Side-chain changes in a minibinder directed at ADP-ribose pyrophosphatase

The target is ADP-ribose pyrophosphatase from Eubacteriales, with the sequence: MDNYSLSVGVIVIKDSKVLLVKHNYGSANGKYLNPGGFLKDGELPEEAAVREVFEETGVKISPVGMIAVRCRSNEWYMVFKADYVEGEPCANTEENDEAVFMDIDEALSNPLVTDTAKTLIQTVLCGKVIPAVDCRKNRWMYSVDNMTCV

The starting binder has the sequence: MEVLFKDEYTEEEKARIKSFFEIFEAIAARLKNSDKSLAIRMTAKNGLKAELYLVDGDNEELINSLTIKKSEE

The two are predicted to dock like this:
Amino acid sequence: MDNYSLSVGVIVIKDSKVLLVKHNYGSANGKYLNPGGFLKDGELPEEAAVREVFEETGVKISPVGMIAVRCRSNEWYMVFKADYVEGEPCANTEENDEAVFMDIDEALSNPLVTDTAKTLIQTVLCGKVIPAVDCRKNRWMYSVDNMTCV
Amino acid sequence: MEVLFKDEYTEEEKARIKSFFEIFEAIAARLKNSDKSLAIRMTAKNGLKAELYLVDGDNEELINSLTIKKSEE
């Protein structure tokens, strides 16, 4: 039986640096990538973005707009650009060894940064952002209906 | 925005997914200074589904949809 999921990723720019986490598990073990994770039932993607970045790094952000969707056969991964608000990055999860603001030029040339993260950073730098606004007038509405949760 | 593919999709499926997000992006650009907006509802139950709504005040009109479901072998 196939399970389907929705997830988010976030590109956070502060000055000339990008927020990255270093995974300690899975296929990205030992590599840097942008923070992200799965949506919870009933959670808006912008809420998931804020939650996941804070959980993984302690950094507070403000989502700006969508830059990409990455499609797997059982998962759509929605990527947002977000502005830095406050906080010093610190790896706060069992899943990451590091959380850092890395210089963008370094991130794009660093072999330990995933190819997907590099592509997403470049998408932001090219200005390919579809603005998202909160409130019902210009709001993006997302839901995950993958189960009946208690 | 960018549409990226990581797993196997047929060229038809890729075209359908790209078309959905291209329509979204095109309409969003036309609505930049409008009182109308867009909303996307995505669900992940018995497949991946996306619905595009035109929002005008309290009214929502479905204007496009896409469902992708993995076939059993």
């Amino acid at each position: 039986m196939d399970n389907y999921s929705l997830s988010v990723g976030v590109i956070v720019i502060k000055d000339s640096k990008v927020l990255l986490v270093k995974h300690n598990y899975g296929s990205a073990n030992g590599k840097y990538l942008n923070p992200g994770g799965f949506l919870k039932d009933g959670e808006l993607p912008e809420e998931a973005a804020v939650r996941e970045v804070f959980e993984e790094t302690g950094v507070k952000i403000s989502p700006v707009g969508m830059i990409a969707v990455r499609c797997r056969s059982n998962e759509w991964y929605m990527v947002f650009k977000a502005d830095y608000v406050e906080g010093e990055p610190c790896a706060n999860t069992e899943e990451n060894d590091e959380a850092v603001f890395m210089d963008i030029d370094e991130a794009l040339s660093n072999p330990l940064v995933t190819d997907t993260a590099k592509t997403l950073i470049q998408t932001v730098l090219c200005g390919k952002v579809i603005p998202a606004v909160d409130c019902r007038k210009n709001r993006w509405m997302y839901s995950v209906d993958n189960m009946t949760c208690v | 925005m960018e549409v990226l593919f990581k797993d196997e999709y047929t060229e038809e499926e890729k075209a359908r997914i790209k078309s959905f997000f291209e329509i979204f992006e095109a309409i969003a650009a036309r609505l930049k200074n409008s009182d109308k907006s867009l909303a996307i509802r995505m669900t992940a139950k018995n497949g991946l589904k996306a619905e595009l709504y035109l929002v005008d005040g309290d009214n929502e009109e479905l204007i496009n949809s896409l469902t992708i479901k993995k076939s059993e072998e």

All structures and outcomes described here are computed predictions, not measurements.

The first variant changes binder Glu2 to Ile, Ile40 to Leu and Leu48 to His, and is computed to be favorable relative to the start. His48 keeps the leucine's contacts with target Tyr4, Asn74, Glu75 and Trp76, while its polar ring adds hydrogen bonds to the backbone of target Ser5 and Trp76. Ile2, in the binder's first strand, trades a salt bridge with target Lys128 for packing against target Ala68. Leu40 reaches target Met66 but loses a backbone bond to target Met141. The added bonds and nonpolar contacts may jointly explain the gain, and this variant becomes the reference.

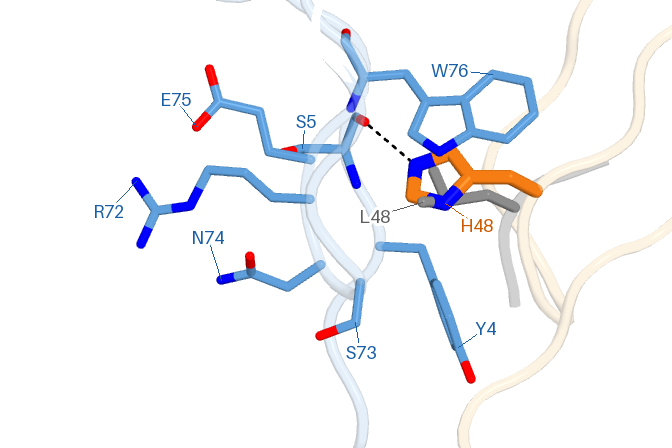
Binder Leu48 to His, with the old side chain in gray, the new in orange, and target residues including Tyr4, Ser5 and Trp76 in blue. Throughout, dashed lines are the polar contacts of just the one model drawn; the text goes by what most predictions agree on, which may be fewer bonds.

Changing binder Leu38 to Val, Lys69 to Tyr and Glu72 to Lys gives a predicted gain. Val38 gives up a marginal contact with target Tyr142 and Ser143, position 69 only grazes target Tyr4 in either form, and position 72 has no stable partner. The contacts do not explain the improvement. All three changes are carried into the new reference.

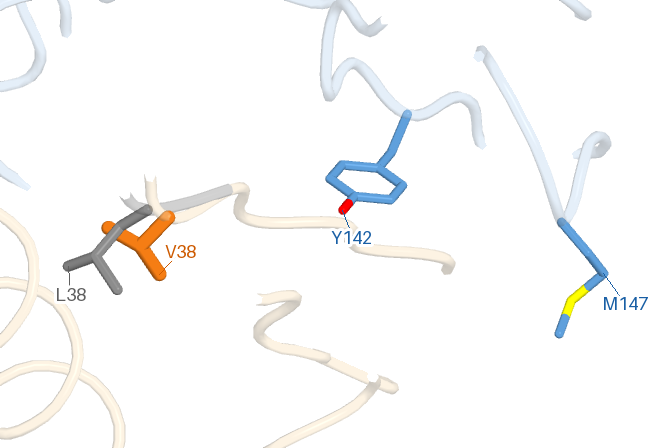
Binder Leu38 to Val, with target Tyr142 and Met147.

With binder Asp7 to Glu, Tyr9 to Met and Tyr69 to His, the design ranks lower than the reference. Met9, in the loop after the first strand, still lies against target Cys71 and Arg72. Lacking a hydroxyl, however, it loses the tyrosine's hydrogen bonds to target Trp76 and the Arg72 backbone. This seems the likeliest cause, since the other two positions hardly engage the target.

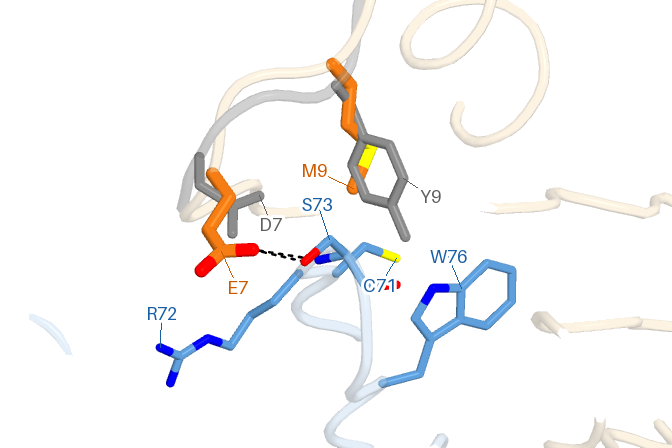
Binder Tyr9 to Met and Asp7 to Glu, with target Cys71, Arg72, Ser73 and Trp76.

A variant combining binder Ile2 to Val, Asp58 to Ala and Lys70 to Glu is expected to be a much weaker binder. The shorter Val2 keeps its strand pairing but no longer reaches target Ala68. Glu70 stays on target Tyr4 while losing target Asp2, Ser73 and Asn74, perhaps because the aspartate repels its negative charge. Position 58 makes no lasting contact.

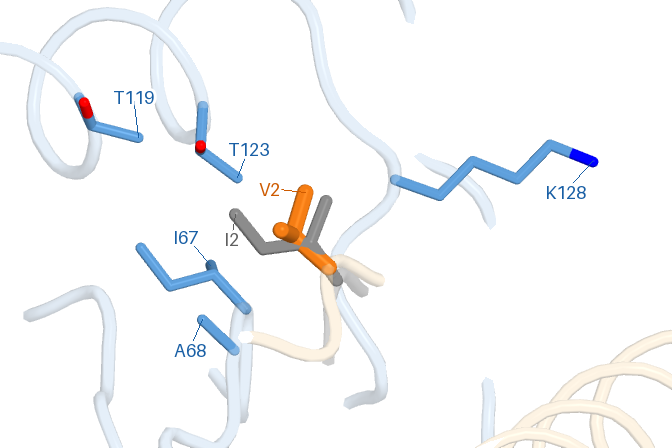
Binder Ile2 to Val, with target Ile67, Ala68 and Thr123.

Binder Ile2 to Val, this time with Arg41 to Pro and Gly47 to Asn, produces a large predicted loss. Val2 again loses target Ala68, and Pro41 loses target Met147. Proline lacks an amide hydrogen and may distort the binder's second strand. Although Asn47 bonds to the backbone of target Tyr4, the binder shifts and its Tyr9 loses the bond to target Trp76.

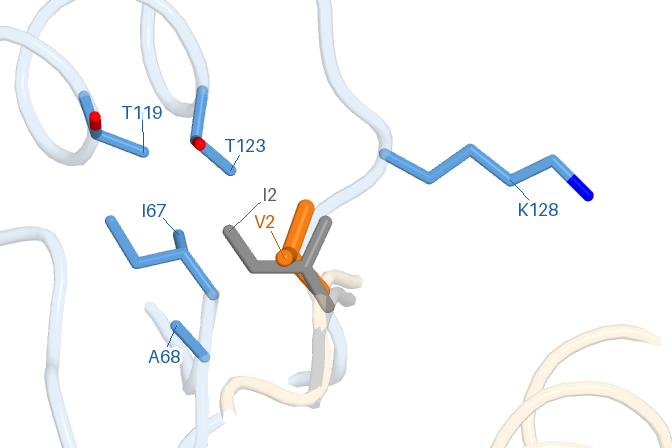
Binder Ile2 to Val, shown with target Ala68, Thr119, Thr123 and Lys128.

The binder changes Glu8 to Leu, Phe24 to Met and Glu25 to Val are computed to be strongly unfavorable. Leucine cannot reproduce the hydrogen bond from Glu8 to target Ser73. In the helix, positions 24 and 25 both leave target Ile130, with Met24 moving onto target Met66, and binder Leu40 loses its packing. Uncovering the nonpolar Ile130 plausibly contributes.

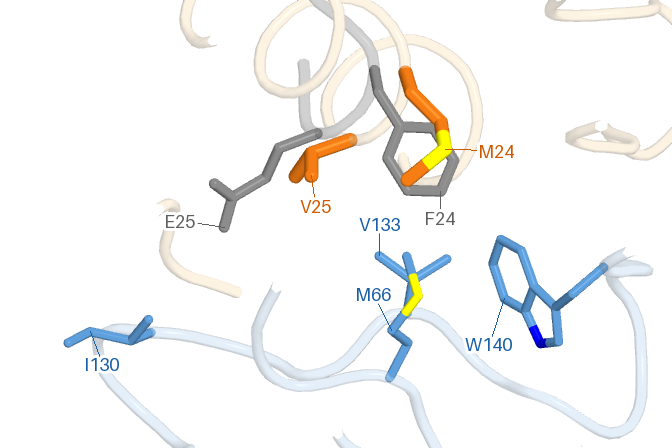
Binder Phe24 to Met and Glu25 to Val, with target Met66, Ile130 and Val133.

A variant carrying binder Leu4 to Met, Lys6 to Pro and Phe24 to Leu ranks far lower. Met4 preserves the leucine's contacts, but Pro6 loses the backbone hydrogen bond to target Cys71, shortening the pairing between the two chains. Leu24 also fails to reach target Ile130 as the aromatic ring does. Either loss could account for the result.

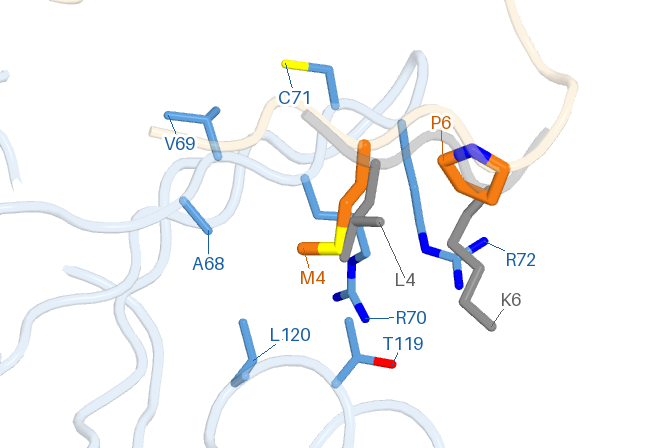
Binder Leu4 to Met and Lys6 to Pro, with target Val69, Arg70, Cys71 and Arg72.

Changing binder Glu8 to Pro, Ala44 to Leu and Tyr69 to Phe brings a large predicted loss. Pro8 gives up the bond to target Ser73, although binder Asp7 now bonds there instead. Leu44 meets the same target residues as alanine, Tyr4, Ser5 and Leu6. Its bulk may crowd the site, since binder Met42 leaves target Met78 and binder Lys70 no longer rests on target Tyr4.

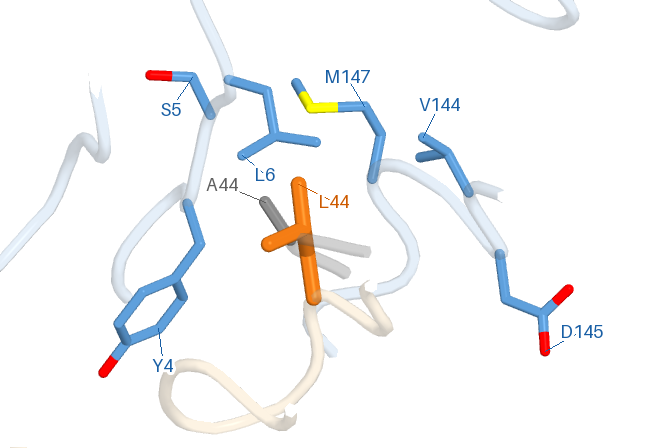
Binder Ala44 to Leu, with target Tyr4, Ser5 and Leu6.

With binder Glu25 to Tyr, Gly57 to Ser and Asp58 to Asn, the design is expected to bind much more weakly. Tyr25 keeps target Ile130 and adds target Lys128, but the binder moves, separating its Val3 from target Val69 and its Leu40 from target Tyr142. Positions 57 and 58 have no stable target contact, so any effect there is probably on loop shape.

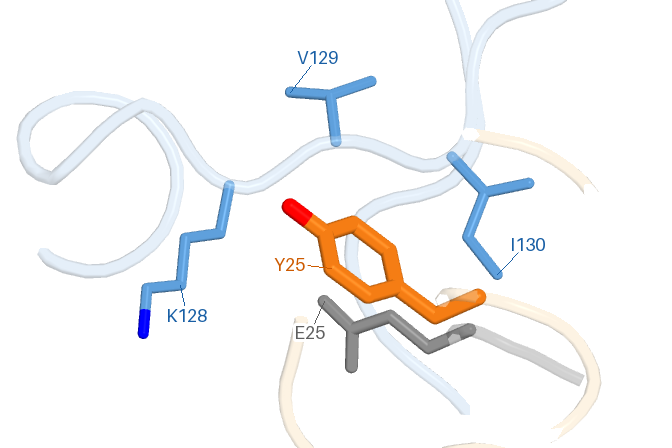
Binder Glu25 to Tyr, with target Lys128, Val129 and Ile130.

The combination of binder Ile17 to Val, Phe21 to Ile and Ser37 to Tyr is computed to be unfavorable. Both helix side chains shrink: Val17 keeps target Cys71 but loses target Trp76, and Ile21 reaches neither target Val69 nor Trp76. Tyr37 only brushes target Arg136. The binder shifts, plausibly because its helix no longer fills the space over this hydrophobic surface.

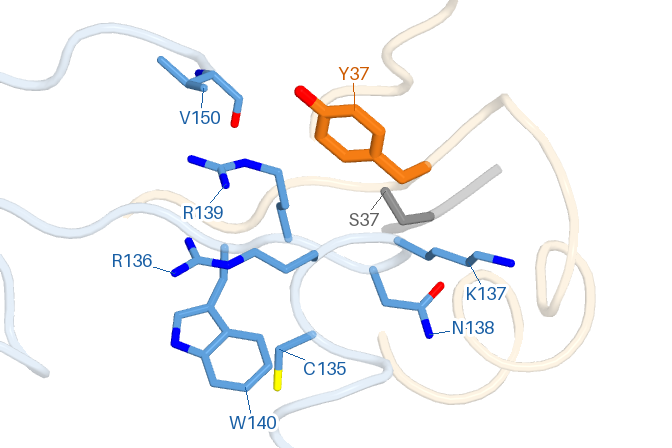
Binder Ser37 to Tyr, with target Cys135, Arg136 and Trp140.

Binder Leu4 to Glu, Glu51 to Tyr and Ile68 to Ser together rank far lower. The complex cannot be modelled reliably, so the new contacts are unknown. In the reference, Leu4 lies against target Arg70 and Ile68 against target Trp76, while Glu51 has no stable partner. Making the two hydrophobic residues polar may undermine the interface or the binder's own fold.

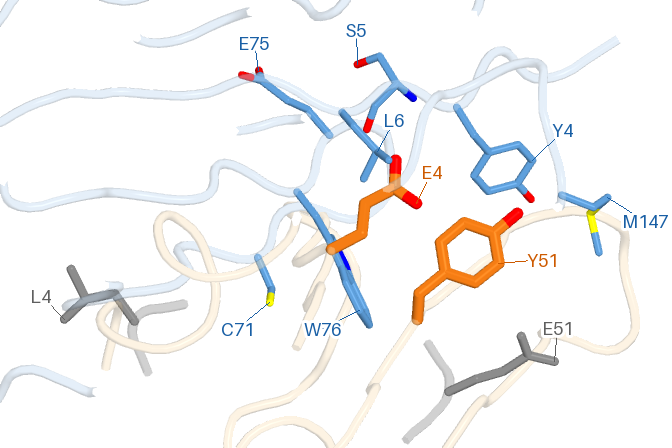
Binder Leu4 to Glu and Glu51 to Tyr, overlaid on the reference pose, with target Tyr4, Cys71 and Trp76.

For binder Phe21 to His, Phe24 to Tyr and Glu60 to Met, the predicted loss is large. No dependable placement of the binder emerges. The original phenylalanines cover target Val69, Trp76 and Ile130, a nonpolar surface that probably suits more polar rings poorly. Methionine is also unlikely to replace the hydrogen bond from Glu60 to target Trp140.

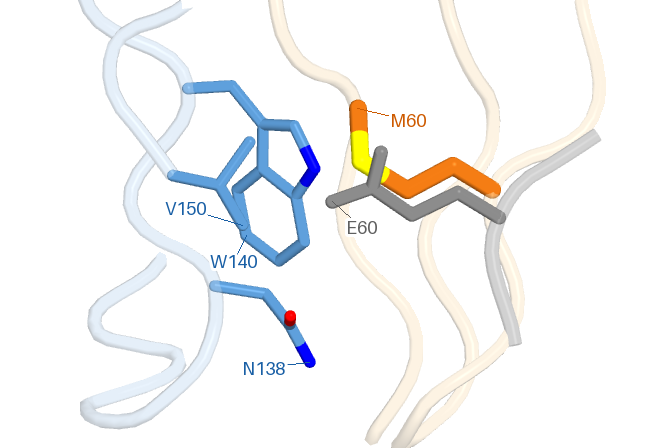
Binder Glu60 to Met, overlaid on the reference pose, with target Asn138, Trp140 and Val150.

A variant joining binder Leu4 to Lys with the reversions Leu40 to Ile and His48 to Leu is computed to be highly unfavorable. Its position on the target is uncertain. Lys4 would put a positive charge near target Arg70, and Leu48 cannot form the histidine's bonds to the target backbone, so both may contribute.

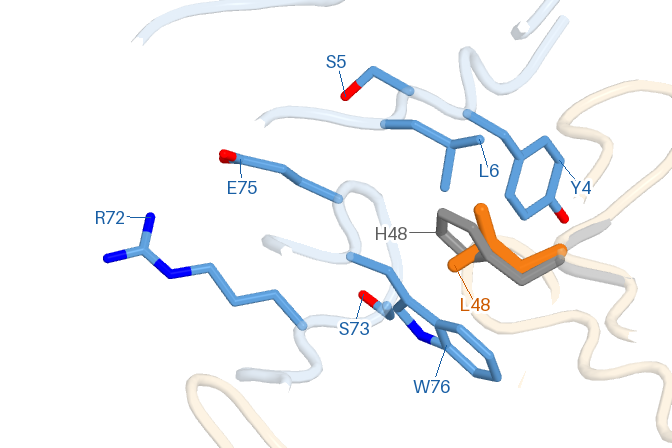
Binder His48 to Leu, overlaid on the reference pose, with target Tyr4, Ser5 and Trp76.

Changing binder Ile2 to Thr, Asp7 to Asn and Ile17 to Ser is expected to give a far weaker binder. The modelled complex is too uncertain to assign contacts. In the reference, Ile2 meets target Ala68 and Thr123, and Ile17 meets target Cys71 and Trp76. Smaller, polar replacements presumably cover these sites less well.

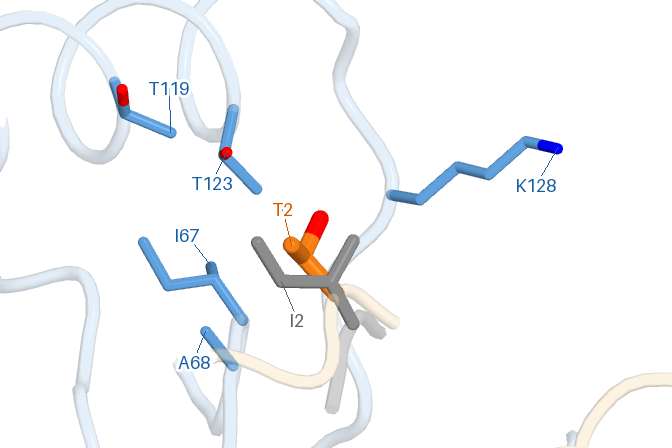
Binder Ile2 to Thr, with target Ile67, Ala68 and Thr123.

With binder Val3 to Ala, Leu4 to Phe and Ile68 to Lys, the design ranks much lower. Phe4 keeps its backbone bonds and adds packing against target Val69, Thr116 and Leu120. However, Ala3 scarcely reaches target Val69 and Lys68 leaves target Trp76. These hydrophobic losses may outweigh the added contacts, though the phenylalanine's own effect cannot be separated.

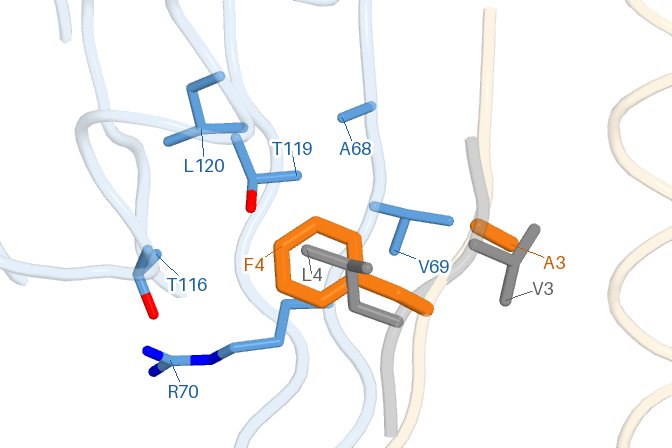
Binder Leu4 to Phe and Val3 to Ala, with target Val69, Arg70, Thr116 and Leu120.

Binder Ile17 to Leu, Ala28 to Lys and Arg41 to Met lead to a large predicted loss. Leu17 retains the same partners, Met41 exchanges target Met147 for Met141, and Lys28 extends to target Ile130, Val133 and the Pro131 backbone. The binder shifts, possibly to accommodate the long lysine, and its Val3, Tyr9 and Lys70 lose packing on target Val69, Ser73 and Tyr4, respectively.

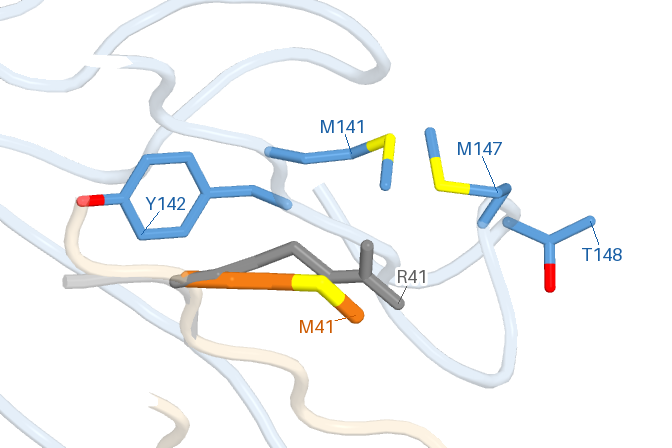
Binder Arg41 to Met, with target Met141, Tyr142 and Met147.

The best design overall is the second variant, which carries Glu2 to Ile, Leu38 to Val, Ile40 to Leu, Leu48 to His, Lys69 to Tyr and Glu72 to Lys. It ranks far higher than the start, and its interface is predicted with confidence. Its sequence is: MIVLFKDEYTEEEKARIKSFFEIFEAIAARLKNSDKSVALRMTAKNGHKAELYLVDGDNEELINSLTIYKSKE

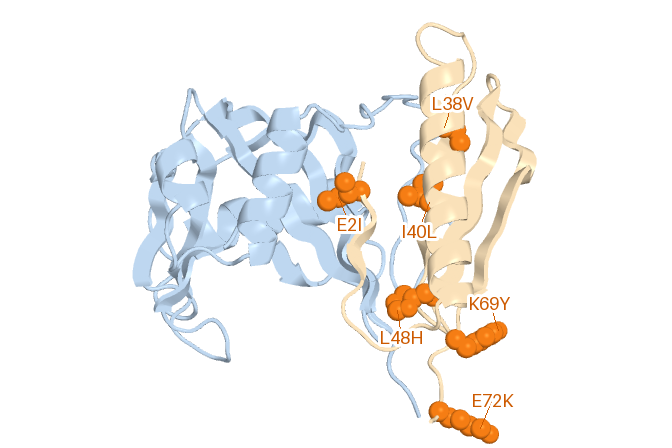
The final complex, with the target in pale blue, the binder in pale orange and side chains that differ from the start as orange spheres.

Because the changes come in groups, the preferences of individual positions remain inferences. The predictions favor a binder whose residues 2 to 6 pair through the backbone with target Ile67, Val69 and Cys71, with hydrophobic Ile2, Val3 and Leu4 along that strand. They also favor substantial nonpolar side chains around target Trp76, supplied by binder Ile17, Phe21, Met42 and Ile68, together with binder Phe24 on target Ile130 and binder Leu40 on target Met66 and Tyr142. Where the target offers backbone groups, rings that both pack and hydrogen bond appear to suit, as with binder Tyr9 and His48, while binder Lys70 fits beside target Asp2 and Tyr4.

The predictions argue against shrinking the hydrophobic anchors or making them polar, placing proline at binder position 6 or 41, or bringing an acid near target Asp2. Variants with added bulk at binder position 25, 28 or 44 also rank far lower, which suggests that a larger side chain is of little value when established contacts are displaced.